# Substitutions in a minibinder against a GyrI-like protein

Target, a GyrI-like small molecule binding domain-containing protein from Bacillales: MEPMVEPVIKTERKAFTLFGCSKTHDPGKPYSETIFELFDQVWHEVRSKELAHRGINHVVYEQGNMVFAGIELVTPPEENSVLKKKDVVLEKYAYGKHIGPYSELDATYRRIDALLQAAGEHKELPLIEVYGHWNEDESKLETEIYHNLIG

Starting binder, 82 residues: MSLREKAKRALERLLARAERLASESPAHREVYELMKEALEEMSEEALRRFVRRYLKYINEVSEEVRYISFMFFMAYKAYLSE

This is the structural model for those sequences.
Amino acid sequence: MEPMVEPVIKTERKAFTLFGCSKTHDPGKPYSETIFELFDQVWHEVRSKELAHRGINHVVYEQGNMVFAGIELVTPPEENSVLKKKDVVLEKYAYGKHIGPYSELDATYRRIDALLQAAGEHKELPLIEVYGHWNEDESKLETEIYHNLIG
Amino acid sequence: MSLREKAKRALERLLARAERLASESPAHREVYELMKEALEEMSEEALRRFVRRYLKYINEVSEEVRYISFMFFMAYKAYLSE
Repeated sequence: MEPMVEPVIKTERKAFTLFGCSKTHDPGKPYSETIFELFDQVWHEVRSKELAHRGINHVVYEQGNMVFAGIELVTPPEENSVLKKKDVVLEKYAYGKHIGPYSELDATYRRIDALLQAAGEHKELPLIEVYGHWNEDESKLETEIYHNLIG
Repeated sequence: MSLREKAKRALERLLARAERLASESPAHREVYELMKEALEEMSEEALRRFVRRYLKYINEVSEEVRYISFMFFMAYKAYLSE
């Protein structure tokens, strides 16, 4: 299996409409703690309210150490839901697909950084990670990265 | 194999990984025991208890145990999915 996908710079508009939870990340802690807490909240609500969803976990990193975790829903939740709507629109961004264990995601980020340096482009938030469907074989896990770029 | 069966197998493999690390510290042993308890009761309630209790140790365990615990959560969610 040859899962390596070269990252690219895209200028076609990409939009996400997500429902989930957010919090300010404490920079003294690992991001995994923040993401873990958020997805626990999200999936508890999804199951308890039997919300129709597409099953794909998204993480959005924003300025001010804000982290959002969410999913696409078929129908918006009731107004009193703990899940809040997050709309993200990217006009120019780096796109990369990581195939393999989440622990090796840094390699894909380094490849994105090398592309951007060679192209003279500069990163800015937001950054979106899209975790594909769960697979017991870590070598087959797919994670898509959308990193906003300065115009 | 079904998604549920694959997820259960993955959970058992992750438990075995945690077991091998349990002797490295009391925190690693506690996390291993929490995973073991969660596997004895395959339910959303068990997963929530695991998360709540595990978070008490998250800053005391190694990066490897943090990764194993996150993968455990993801596989458990896959097991519980419809």

The site combines a helical face of the target, carrying E33, F36, E37, F39, D40, W43, H44 and R47, with loop residues including Y102, S103, W134, E136 and E138. Binder helix 3 lies against the helical face, helix 1 meets the loop around W134, and helix 4 touches both regions.

All structures and outcomes here come from computation, not experiment. Each design is built on and compared with the baseline, the best sequence up to that point.

## N59S

The predicted interaction between the target and the N59S variant is essentially unaffected. In binder helix 3, N59 only grazes target K29, P30 and E33, and the shorter serine still brushes E33. These marginal contacts appear to contribute little, and the baseline stands.

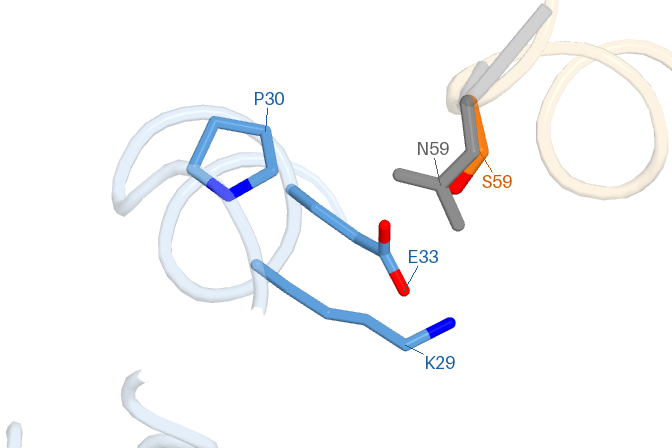
N59S near target K29, P30 and E33, with the old side chain gray, the new one orange and target residues blue. The close-ups each come from a single predicted structure, whose polar contacts are dashed; the text follows the consensus of the predictions, so the two can differ.

## K6Y+A7W

Predicted affinity following K6Y+A7W turns out far lower, and the pair is dropped. In helix 1, binder K6 rests against target E136 and A7 against target W134. The variant cannot be placed reliably on the target, so its contacts are unknown. Aromatic bulk may crowd this loop, or the lost positive charge may matter, but the substitutions cannot be judged separately.

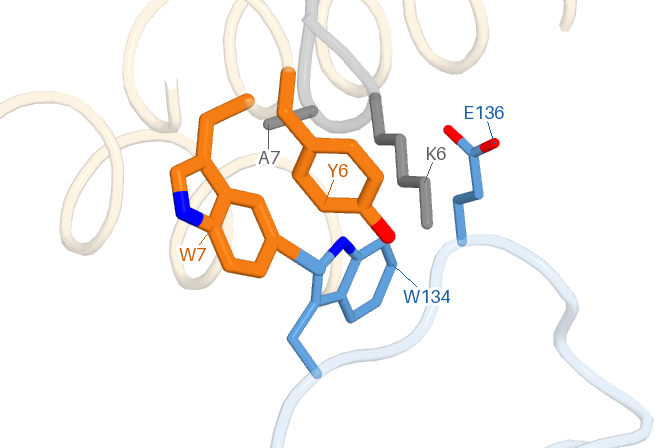
K6Y+A7W with target W134 and E136.

## K36R

With K36R, the binder is expected to hold the target about as firmly. Neither residue makes a lasting target contact from this helix 2 position, and the charge is conserved. Elsewhere, binder R48 loses its salt bridge to target D40 without evident cost. The baseline is unchanged.

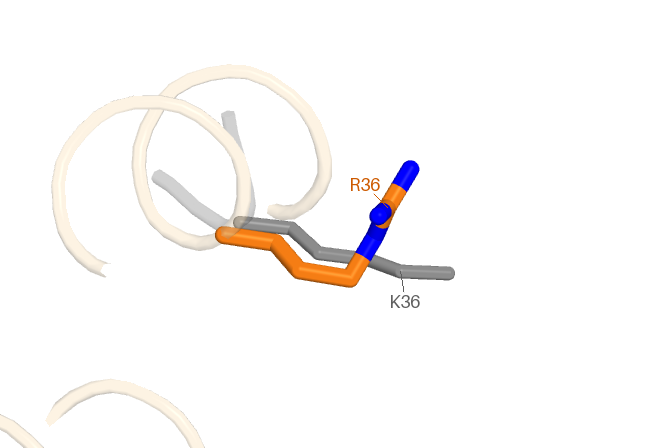
K36R, with no target residue close enough to be drawn.

## L3H

The modelled interaction with the L3H variant suffers, so leucine stays. Binder L3, early in helix 1, lies against target W134, whereas the histidine variant yields no dependable binding arrangement. A polar imidazole may cover the tryptophan less well than an aliphatic side chain does.

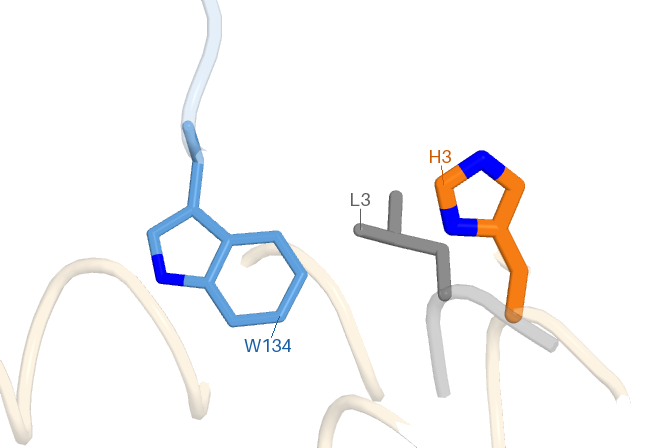
L3H with target W134.

## K77L

Computed affinity following K77L is far higher, and this design becomes the baseline. Both side chains contact target W43 from helix 4, and binder L80 now also meets target R47. Leucine probably suits the indole ring by offering nonpolar surface without bringing a positive charge close to that arginine.

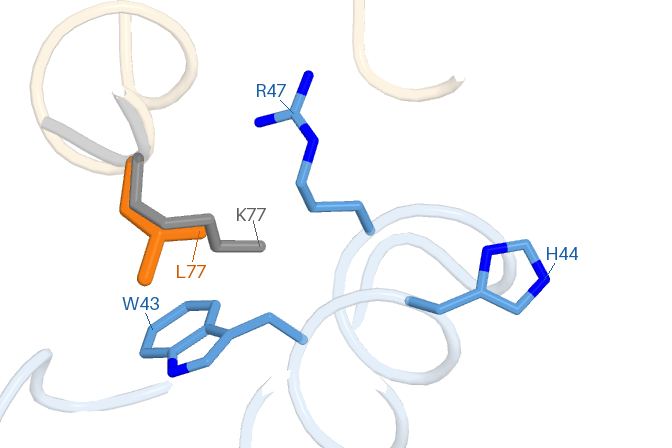
K77L with target W43, H44 and R47.

## S81N

With S81N, the binder is predicted to grip the target more firmly, and the substitution is carried forward. At the end of helix 4, S81 scarcely reaches target R47. The longer asparagine hydrogen-bonds to R47 and leans on target W43, which apparently outweighs the loss of packing between binder L80 and R47.

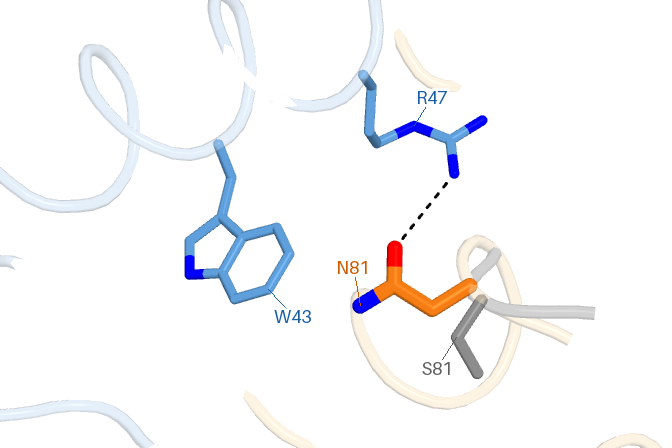
S81N with target W43 and R47.

## A10V

The computed interaction with the A10V variant shows little change. Valine keeps the helix 1 contact with target W134 and adds target E136, while binder F70 and M74 gain target Y131. However, salt bridges from binder R13 to target E136 and binder E44 to target R47 disappear, as does packing of binder M71 on target E138. Gains and losses may cancel, and the baseline keeps alanine.

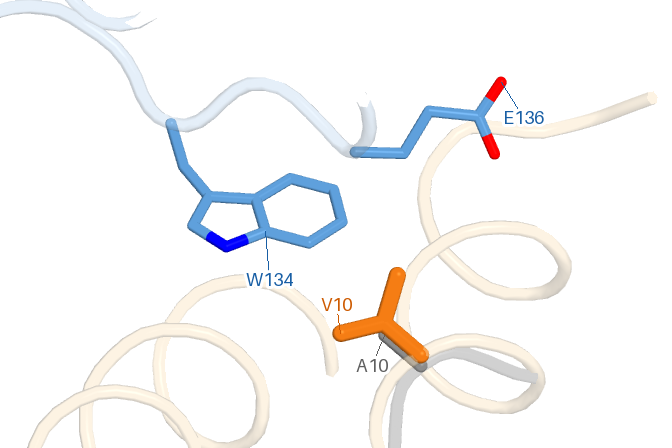
A10V with target W134 and E136.

## R48T

Affinity following R48T is predicted to be lower, and arginine is retained. From helix 3, binder R48 forms a salt bridge with target D40 and both stacks against and hydrogen-bonds to target H44. Threonine, short and uncharged, hardly reaches either, and binder E44 also loses its hydrogen bond to H44. Since the D40 bridge vanished harmlessly with K36R, the H44 contacts may be the greater loss.

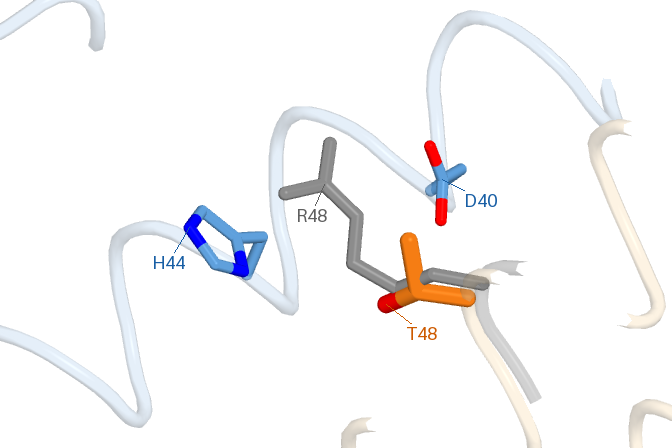
R48T with target D40 and H44.

## M71Q+A78V

With M71Q+A78V, the modelled binder holds the target more firmly, and both helix 4 substitutions join the baseline. Like methionine, Q71 lies against target Y102, but its amide turns simple contact with target E138 into a hydrogen bond, while binder Y67 gives up its own bond to that glutamate. V78 presents more nonpolar surface to target W134 than alanine does. Binder R13 also gains a hydrogen bond to the backbone of target E136. Either substitution, or both, could explain the gain.

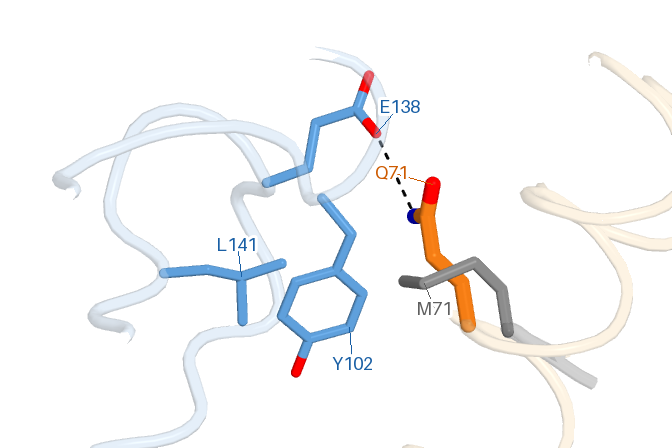
M71Q with target Y102, E138 and L141.

## Y54M

The predicted interaction with the Y54M variant benefits, making it the new baseline. Both residues contact target F36 from helix 3. With methionine, binder S69 also reaches F36 and binder F70 reaches target I35, although binder R48 and I58 lose packing against target D40 and S32, respectively. The slimmer, flexible side chain may let helix 4 settle closer around F36.

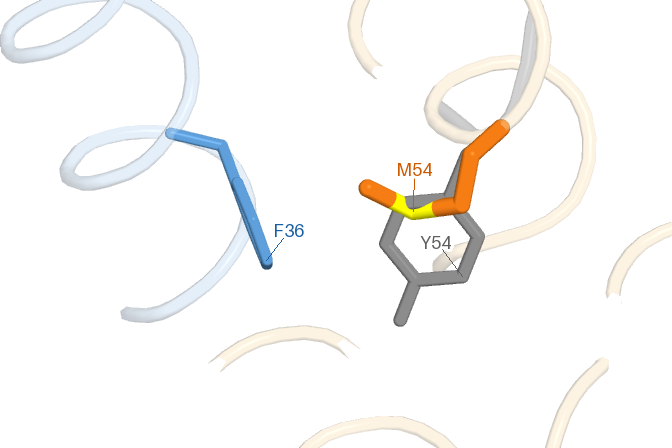
Y54M with target F36.

## R17S

Modelled affinity following R17S is about the same. Binder R17 in helix 1 forms a salt bridge with target E138, whereas serine has no persistent target contact. The bridge seems dispensable, perhaps because water competes for both charges. The baseline nonetheless keeps arginine.

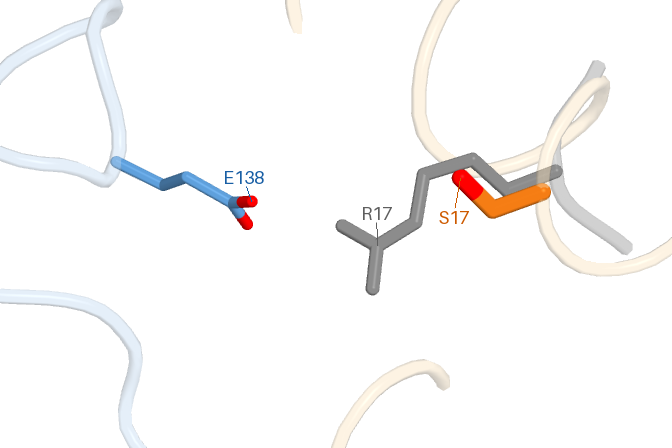
R17S with target E138.

## V51T

With V51T, the binder is computed to hold on about as firmly, so the baseline stands. In helix 3, V51 touches target F36 and D40, and the similarly shaped threonine retains only F36. A hydroxyl appears tolerable here while that aromatic contact survives.

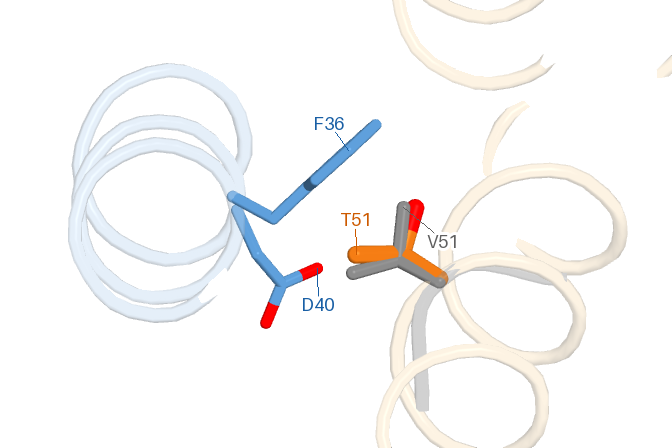
V51T with target F36 and D40.

## N59W+M74L

The modelled interaction with the N59W+M74L variant suffers greatly, and neither substitution is kept. In helix 3, W59 replaces asparagine's glancing contacts with packing against target G28 and K29. In helix 4, M74 reaches target N57, Y102 and Y131, but L74 reaches only Y102, and binder F70 loses both tyrosines. Branched leucine may fit this recess poorly. The tolerance of serine at binder position 59 does not, however, rule out harm from a bulky tryptophan.

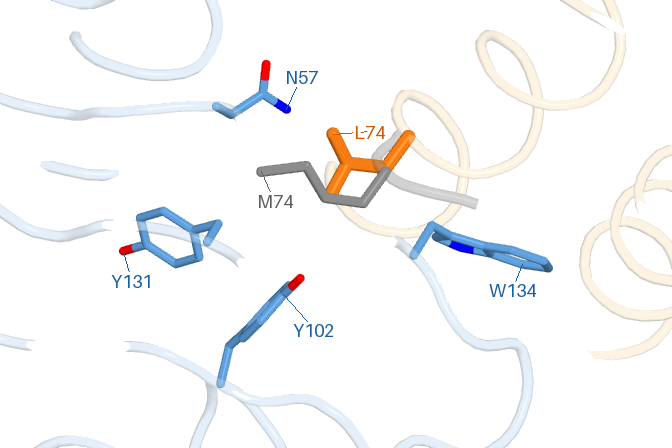
M74L with target N57, Y102, Y131 and W134.

## Y67R

Expected affinity following Y67R is largely unchanged, and tyrosine stays. Arginine preserves the helix 4 contacts with target Y102 and S103, reaches target L105 and forms a salt bridge with target D106. Elsewhere, the binder gains packing against target K29 and S32, while its R13 loses a bridge to target E136. The contacts do not explain why these additions bring no clear benefit.

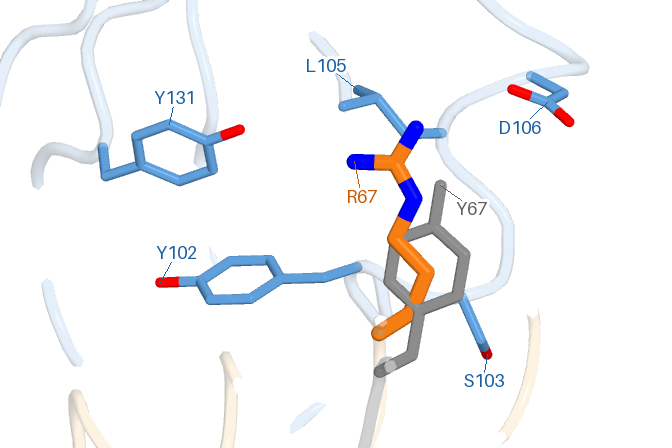
Y67R with target Y102, S103, L105, D106 and Y131.

## R17A+L55E

With R17A+L55E, the binder is predicted to hold the target far less firmly, and the pair is discarded. A17 in helix 1 gives up the bridge to target E138. In helix 3, L55 lies across target E33, F36 and E37, whereas E55 loses this packing and puts a negative charge near E33. Binder M54 also loses target F36, and binder Q71 its hydrogen bond to E138. Because R17S removed the same bridge with little effect, L55E is the likelier cause, plausibly through repulsion and lost nonpolar contact.

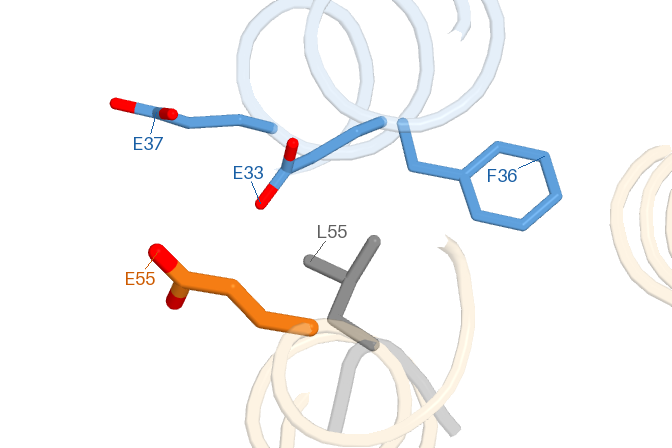
L55E with target E33, F36 and E37.

## A7M+I58M

The computed interaction with the A7M+I58M variant deteriorates sharply, leaving the baseline in place. M7 still touches target W134, but its helix 1 neighbors L3 and A10 no longer do, and binder R9 loses its bridge to target E136. In helix 3, M58 trades isoleucine's packing against target E33 for slight contacts with P30, S32, E33 and F36. Extra bulk at binder position 7 may displace helix 1, consistent with K6Y+A7W, although neither design isolates that position.

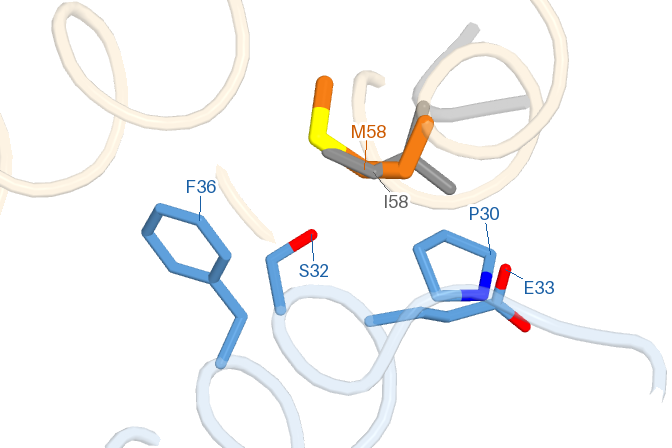
I58M with target P30, S32, E33 and F36.

## Final design and target preferences

The best design carries Y54M+M71Q+K77L+A78V+S81N. It has a confidently modelled interface and is predicted to bind far better than the starting binder.

Final sequence: MSLREKAKRALERLLARAERLASESPAHREVYELMKEALEEMSEEALRRFVRRMLKYINEVSEEVRYISFQFFMAYLVYLNE

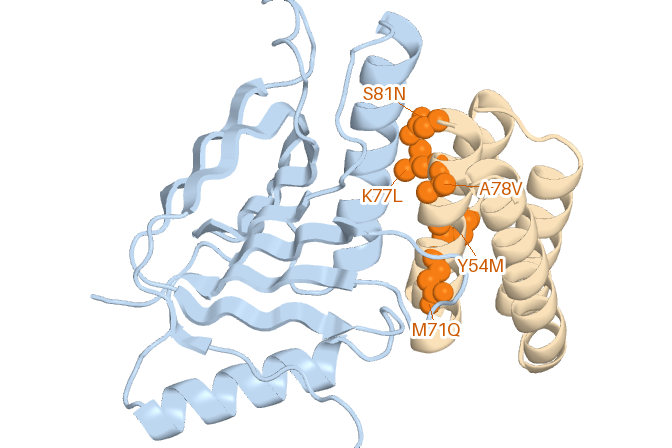
The final complex, with the target pale blue, the binder pale orange and side chains that differ from the start as orange spheres.

The predictions favor nonpolar side chains against the target's aromatic residues. The clearest case is leucine at binder position 77, against target W43. Target F36 is met by binder M54, L55, F70 and F73, with methionine preferred to tyrosine at 54. Target W134 is covered by binder L3, A7, A10 and V78, and the best design keeps binder F70 and M74 against target Y102 and Y131.

The favored polar residues are long enough to reach a partner: binder R48 for target D40 and H44, binder N81 for target R47, and possibly binder Q71 for target E138, though it is tested only with V78. Removing the salt bridge at binder position 17 or adding one at 67 matters little.

The predictions disfavor histidine at binder position 3, a short side chain at 48 and, very probably, negative charge at 55 beside the target's glutamates. On weaker evidence from paired substitutions, they also argue against bulk at 7 and leucine at 74.